# Side-chain swaps in a minibinder against an Anaerotruncus VRR-NUC domain-containing protein

The target is a VRR-NUC domain-containing protein from Anaerotruncus.

Target sequence: MPIPTESEEQQQLFLWAQWMEGQHPELALLHHIPNEGKRSKATGGRLVAEGLRKGVPDICLPVPNAIYHGLYIELKRINGRASEDQKRWISALNNQGYRAAICFGWDEAAKVIMSYLNIKGGPHHVEE

Starting minibinder sequence: MLTPEEYAQKMLDAMAEEESEEEGYYAAMGILADFRHEHGEDTREVMNLYLDMLREYRLRRARQ

Folding the sequences together gives this model.
């Protein structure tokens, strides 16, 4: 049986997040940062000039808690591997007071998100 | 009346019976919806238990 692709893992994570909005309305802010994909050379050059950065994590939850300013996730397939650029971004984000993690599979990412949202206290809470 | 652990096991069993991950996901979520309907309670405990069981299941299959 084939191991799911990164795209399949990301789709499952966002389906899970939609379900969990009933328990965690903050998950309405979970979003994908589209910084990779097939492009013409001209389009790629323009996007870099506009500030596209290689290795930026795919997923962001811009919701602070008592410890961190927000959460970034680089989502990989189960047998995947993070690039050096991705590892550098994860480290830099953690150094700036964000929680940043590399997750292998949507279910690992879901556990990280639930743990993040269970940290008590914080400067902001969105009510529904 | 099933316990949260029994619901999580039901979710895993239903997911594992399906041919695709997408169908498995929807099968599992259907069971979680039954839990919410019958108990009217927070689903987070059942979901956490399911995700722990699911991790073990997925890692084992990835080793094949």
């Amino acid at each position: 049986m084939p191991i799911p692709t990164e795209s399949e893992e990301q789709q499952q994570l966002f389906l899970w997040a939609q379900w969990m909005e009933g328990q965690h309305p903050e998950l309405a802010l979970l979003h994908h940062i589209p910084n990779e994909g097939k492009r013409s050379k001209a389009t790629g050059g323009r996007l870099v000039a506009e500030g596209l950065r290689k290795g930026v994590p795919d997923i962001c939850l811009p919701v602070p808690n008592a410890i961190y300013h927000g959460l970034y996730i680089e989502l990989k397939r189960i047998n995947g591997r993070a690039s050096e650029d991705q590892k550098r971004w994860i480290s830099a984000l953690n150094n700036q007071g964000y929680r940043a993690a590399i997750c292998f599979g949507w279910d690992e990412a879901a556990k990280v998100i639930m743990s993040y949202l269970n940290i008590k206290g914080g400067p902001h809470h969105v009510e529904e | 009346m099933l316990t949260p652990e029994e619901y999580a096991q039901k979710m895993l069993d239903a997911m594992a019976e399906e041919e695709s991950e997408e169908e498995g996901y929807y099968a599992a979520m259907g069971i979680l919806a039954d839990f919410r309907h019958e108990h009217g309670e927070d689903t987070r405990e059942v979901m956490n238990l399911y995700l722990d069981m699911l991790r073990e299941y997925r890692l084992r299959r990835a080793r094949q």

Binding outcomes are judged from the interfaces of predicted structures, so both are computed rather than measured.

## 1. L32F

The L32F swap, in helix 2 of the binder, is predicted to impair binding. The original leucine rests against target W19, and phenylalanine keeps that contact while also reaching target M20. Elsewhere, however, hydrogen bonds disappear between the backbone of binder T43 and target Q23, and between binder N48 and target K111. The larger ring may gain its extra contact at the cost of shifting the binder's helix 3. The starting design remains the current lead.

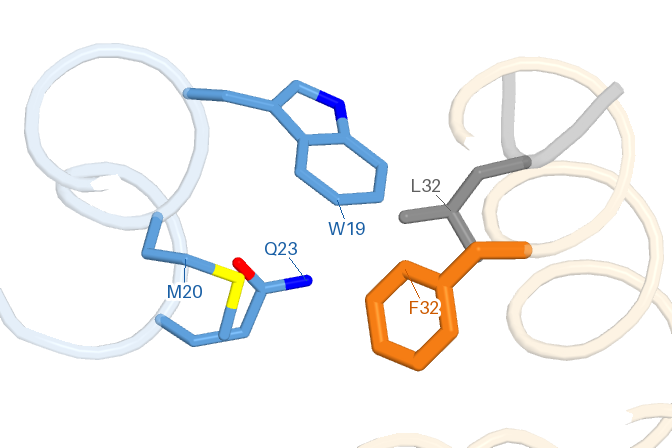
Binder swap L32F with target W19, M20 and Q23, showing the old side chain in gray, the new one in orange and target residues in blue. Throughout, dashed lines are the polar contacts of just the one model drawn; some don't hold up in repeat predictions, and the text doesn't count them.

## 2. M47S

With M47S, in helix 3, predicted affinity is much lower. Binder M47 lies against a hydrophobic cluster formed by target W16, M20 and M114, whereas the serine variant cannot be placed reliably on the target. Methionine is long and flexible enough to fit among such side chains. A short, polar serine probably leaves that space unfilled, and the swap is discarded.

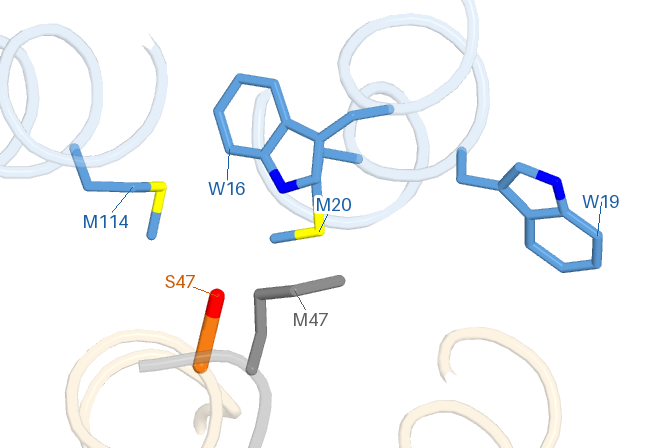
Binder swap M47S among target W16, W19, M20 and M114.

## 3. R58F

Farther along helix 3, R58F gives a far poorer predicted binder. In the current lead, R58 forms salt bridges with target E9 and D107 and leans on target I78. No dependable binding arrangement emerges with phenylalanine. An aromatic ring could in principle meet the isoleucine, but it has no positive charge to offer the acidic residues, which is a likely reason for the decline.

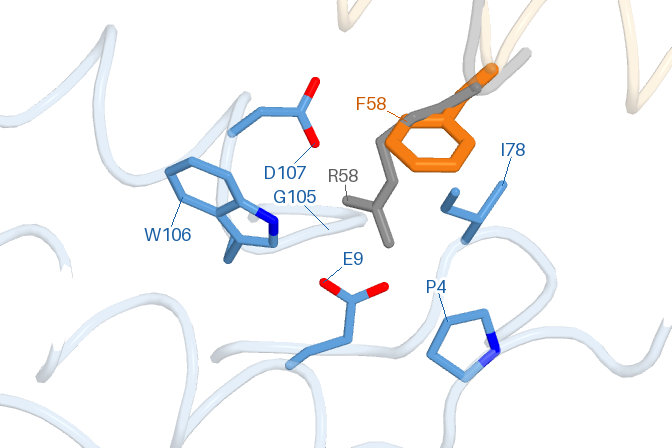
The R58F variant laid onto the earlier design's pose, near target E9, I78 and D107.

## 4. R58L

The modelled interaction also gets much weaker with R58L. Leucine cannot reproduce the arginine's salt bridges to target E9 and D107, and the position of this variant on the target is uncertain. Since an aliphatic side chain fails as the aromatic one does, the difficulty seems to lie in the loss of arginine's charge and reach more than in the shape of a ring.

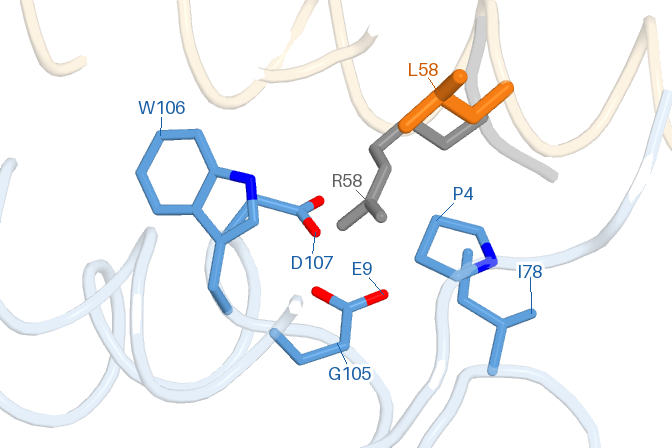
The R58L variant superimposed on the earlier design's pose, with target E9, I78, W106 and D107.

## 5. L32A

The modelled interface improves with L32A in helix 2. Alanine still touches target W19, as leucine does, and binder M47 now reaches that tryptophan too. Together with the phenylalanine result, this suggests that less bulk at binder position 32 lets the surrounding side chains settle more closely around the target's indole ring. L32A is carried forward, and this variant becomes the current lead.

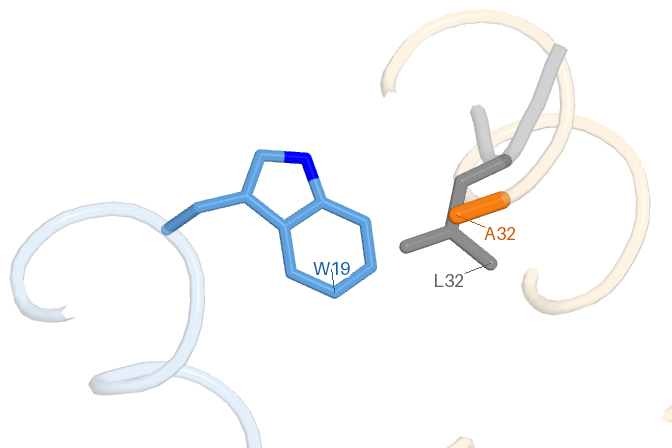
Binder swap L32A beside target W19.

## 6. M29L

M29L, about a turn earlier in helix 2, is predicted to impair binding severely. Both methionine and leucine contact target W19, so the visible change lies with a neighbor. Binder Y25 loses its packing against target W16 and its hydrogen bonds to the backbone of target L15 and W16. Branched leucine may hold the helix differently from the more pliable methionine, even though their hydrophobicity is similar. The current lead keeps M29.

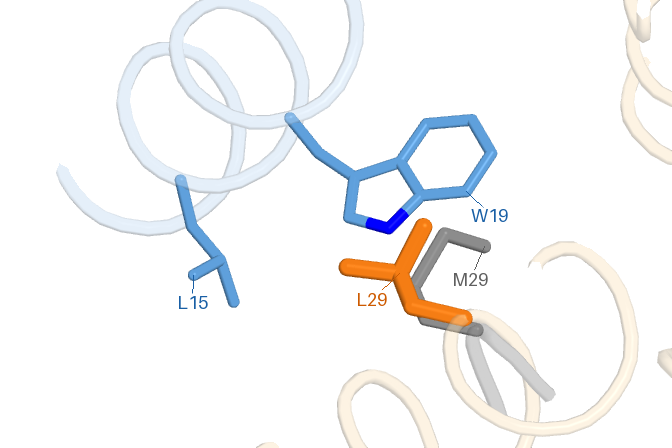
Binder swap M29L with target L15 and W19.

## 7. A32K

Predicted affinity is far lower after the A32K swap. The alanine of the current lead sits against target W19, but the lysine variant yields no trustworthy model of the complex. Lysine brings both length and a charge to a largely nonpolar site. The result fits a preference for a small, uncharged residue here, although it does not separate the cost of size from that of charge.

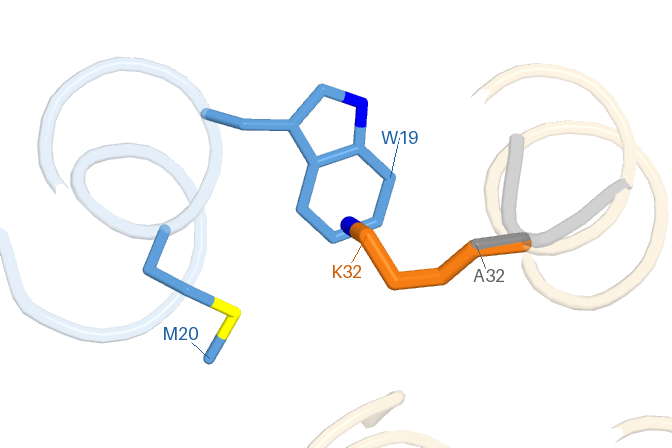
The A32K variant laid onto the earlier design's pose, next to target W19 and M20.

## 8. L54M

With L54M in helix 3, the modelled interface deteriorates sharply. Leucine contacts target W106 and D107, while methionine keeps only the aspartate contact. A close approach between the like charges of binder R44 and target K120 also disappears, which would ordinarily be expected to help. Lost packing against the tryptophan is a plausible cause of the decline, though it may not account for its full size. Leucine is retained.

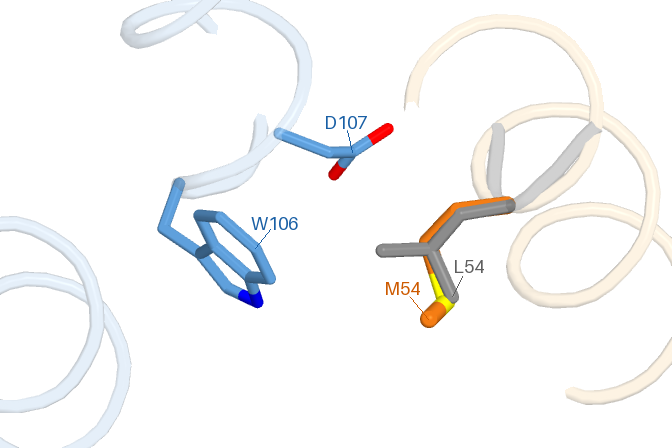
Binder swap L54M with target W106 and D107.

## 9. R36V

The R36V variant, altered in helix 2, is a much poorer predicted binder. In the current lead, R36 lies against target W19, and with valine the binder has no well-defined placement. Arginine can cover an indole ring with its long aliphatic stem and flat, charged tip. Valine is more hydrophobic, but it may be too short to do the same, and it is also less suited to a helix.

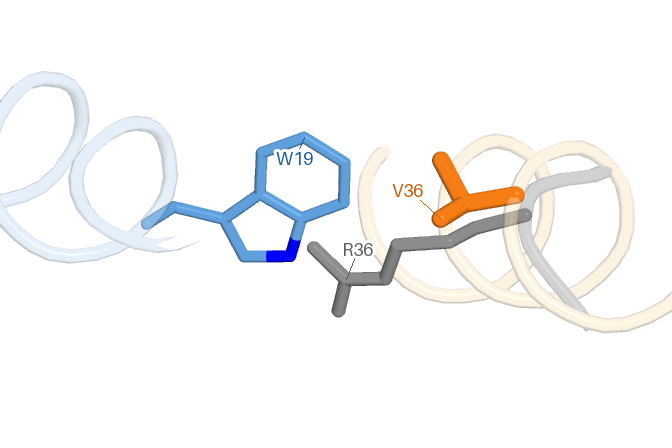
The R36V variant overlaid on the earlier design's pose, beside target W19.

## 10. D52Y

D52Y, in helix 3, makes the modelled interaction much weaker. The aspartate forms a salt bridge with target K111, and the tyrosine variant's binding geometry is too uncertain for contacts to be assigned. The swap removes a complementary charge and adds a bulky ring, either of which could be responsible. D52 stays in the current lead.

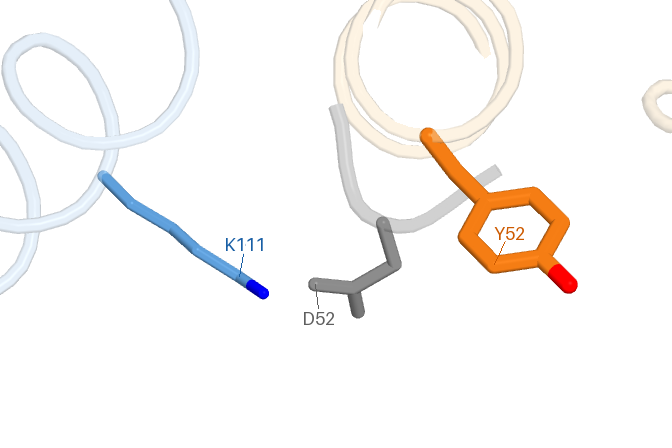
Binder swap D52Y next to target K111.

## 11. Y25T

Predicted affinity is essentially unchanged by Y25T in helix 2. Tyrosine lies against target Q12, L15, W16 and W106 and hydrogen-bonds to the backbone of L15 and W16. Threonine keeps the L15 packing and instead forms a hydrogen bond with Q12.

The surrounding interface also rearranges. Binder E21, Y26 and M29 gain contacts with target Q12, L15 and W16, respectively, while binder R36 and T43 lose touch with target W19, and binder R44 with target H24. These gains and losses appear to cancel. The swap is not carried forward.

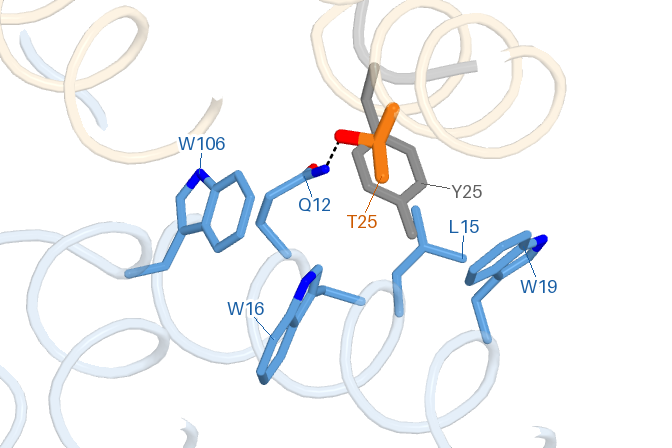
Binder swap Y25T among target Q12, L15, W16, W19 and W106.

## 12. R58A

R58A is predicted to impair binding greatly. Trimming this helix 3 side chain to a methyl group removes the atoms that pair with target E9 and D107 and rest on target I78, and no reliable bound arrangement is found. Alanine is unlikely to crowd the site, so excess bulk is a poor common explanation for the results at this position.

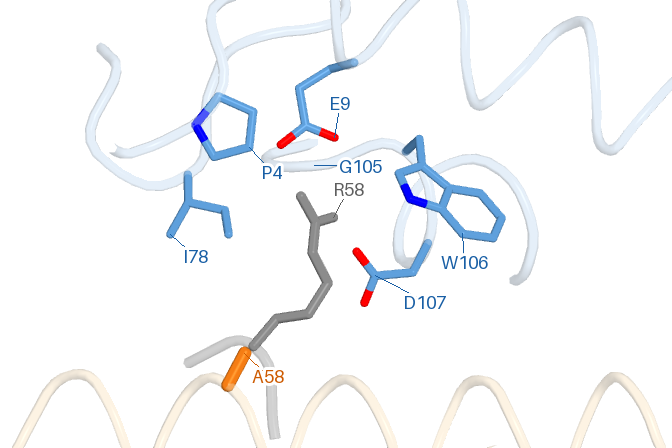
The R58A variant laid onto the earlier design's pose, with target E9, I78 and D107.

## 13. R58S

The R58S variant likewise has far lower predicted affinity than the current lead. Its placement on the target is unresolved. Serine can donate a hydrogen bond, but it is neutral and probably too short to span target E9 and D107 as arginine does. Aromatic, aliphatic, small and polar replacements all fare badly, which points to a need for a long, positively charged side chain.

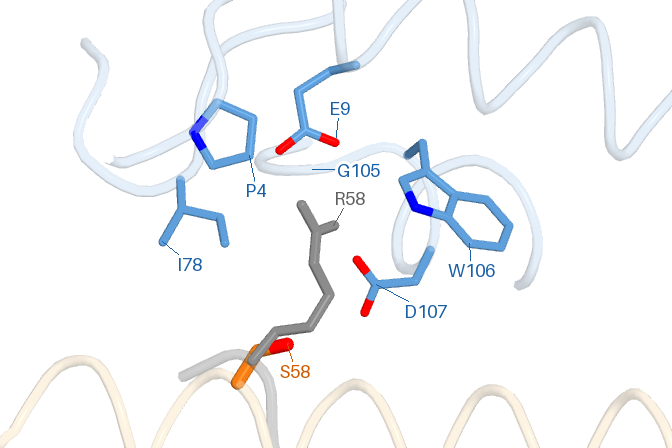
The R58S variant superimposed on the earlier design's pose, near target E9, I78 and D107.

## 14. L54F

The modelled interaction gets weaker with L54F. Phenylalanine touches target W106 and D107 just as leucine does, so the contacts do not explain the result. A rigid ring might fit this surface less comfortably despite meeting the same partners. The current lead still carries only L32A.

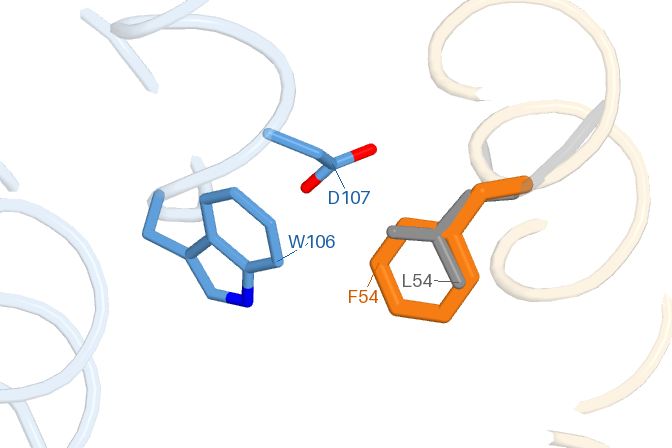
Binder swap L54F beside target W106 and D107.

## 15. R44D

R44D, a charge reversal near the start of helix 3, is predicted to improve binding. Arginine contacts target Q23, H24 and M114, but it also places a positive charge close to target K120. Aspartate gives up the Q23 contact, stays against H24 and M114, and adds a hydrogen bond to H24. Relief of the repulsion and the new polar contact may both contribute. This variant, carrying L32A and R44D, becomes the current lead.

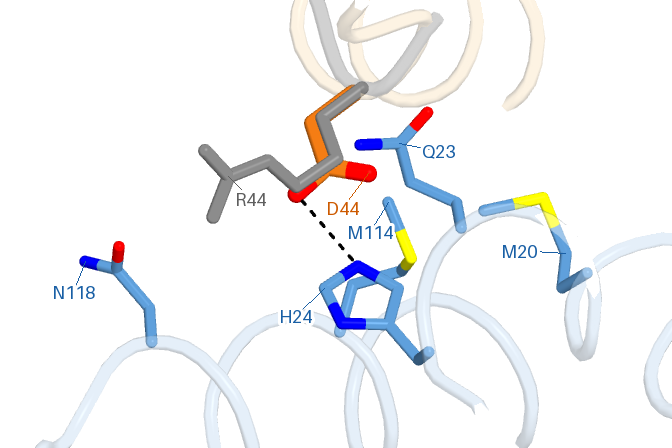
Binder swap R44D with target M20, Q23, H24, M114 and N118.

## 16. L54V

L54V produces a poorer predicted binder. The shorter valine keeps leucine's contact with target D107 but no longer reaches target W106. Binder Y25 also loses its hydrogen bond to the backbone of target W16, and binder N48 loses contact with target M114. Because methionine, phenylalanine and valine all do worse, this site seems to select for leucine's particular shape over hydrophobicity in general. The swap is dropped.

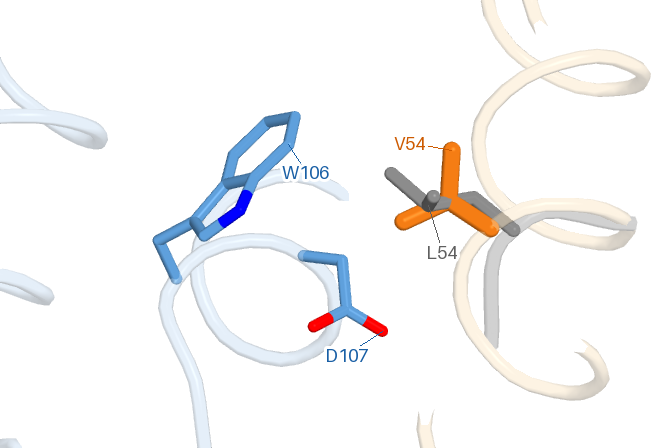
Binder swap L54V near target W106 and D107.

## 17. T43V

Predicted affinity is higher with T43V, at the beginning of helix 3. Threonine contacts only target W19, whereas valine lies against both W19 and M20, and its backbone forms a hydrogen bond with target Q23. Exchanging a hydroxyl for a methyl group preserves the side chain's shape and probably suits this nonpolar patch better. The gain comes even though binder Y25 loses its hydrogen bond to the backbone of target W16. T43V is kept.

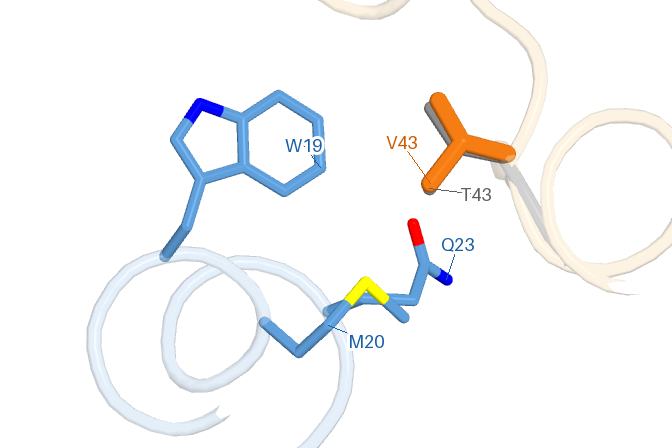
Binder swap T43V with target W19, M20 and Q23.

## The resulting design and what the predictions favor

The best design overall combines L32A, T43V and R44D, and it is a far better predicted binder than the starting design. Its interface is modelled with confidence.

Final minibinder sequence: MLTPEEYAQKMLDAMAEEESEEEGYYAAMGIAADFRHEHGEDVDEVMNLYLDMLREYRLRRARQ

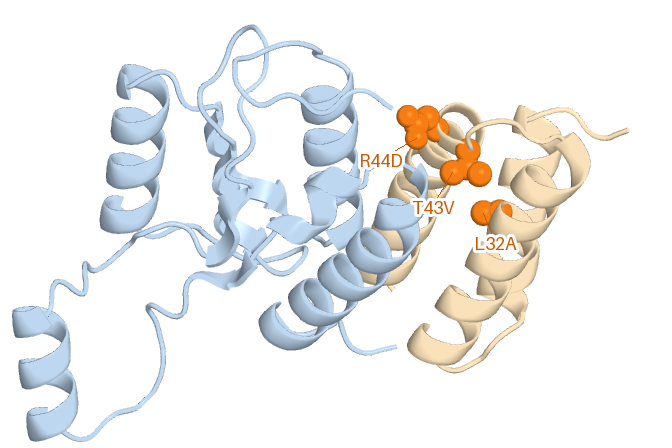
The whole final complex, with the target in pale blue, the binder in pale orange and the side chains that differ from the start as orange spheres.

The predictions favor a close fit around the target's hydrophobic patch of W16, W19, M20 and M114. Binder M29, A32, R36, V43 and M47 all converge on target W19. The preferred side chains are flexible methionines at binder positions 29 and 47, a small alanine at 32, a long arginine at 36 and a compact, nonpolar valine at 43. Nearby, binder position 25 accepts tyrosine or threonine about equally. Farther along helix 3, binder L51 and L54 cover target W106, with the former untested and the latter favored over each replacement tried.

Around these nonpolar contacts, the models favor complementary charge. Binder R58 pairs with target E9 and D107, and binder D52 with target K111. Binder R55, also untested, forms salt bridges with target D107 and E108. At binder position 44, aspartate hydrogen-bonds to target H24 and is preferred to an arginine that approaches target K120.

The predictions argue against enlarging binder position 32, cutting down R36 or M47, and removing the charge of D52 or R58. They also discourage treating hydrophobic residues as interchangeable, since swaps as conservative as M29L and L54M sharply lower predicted affinity.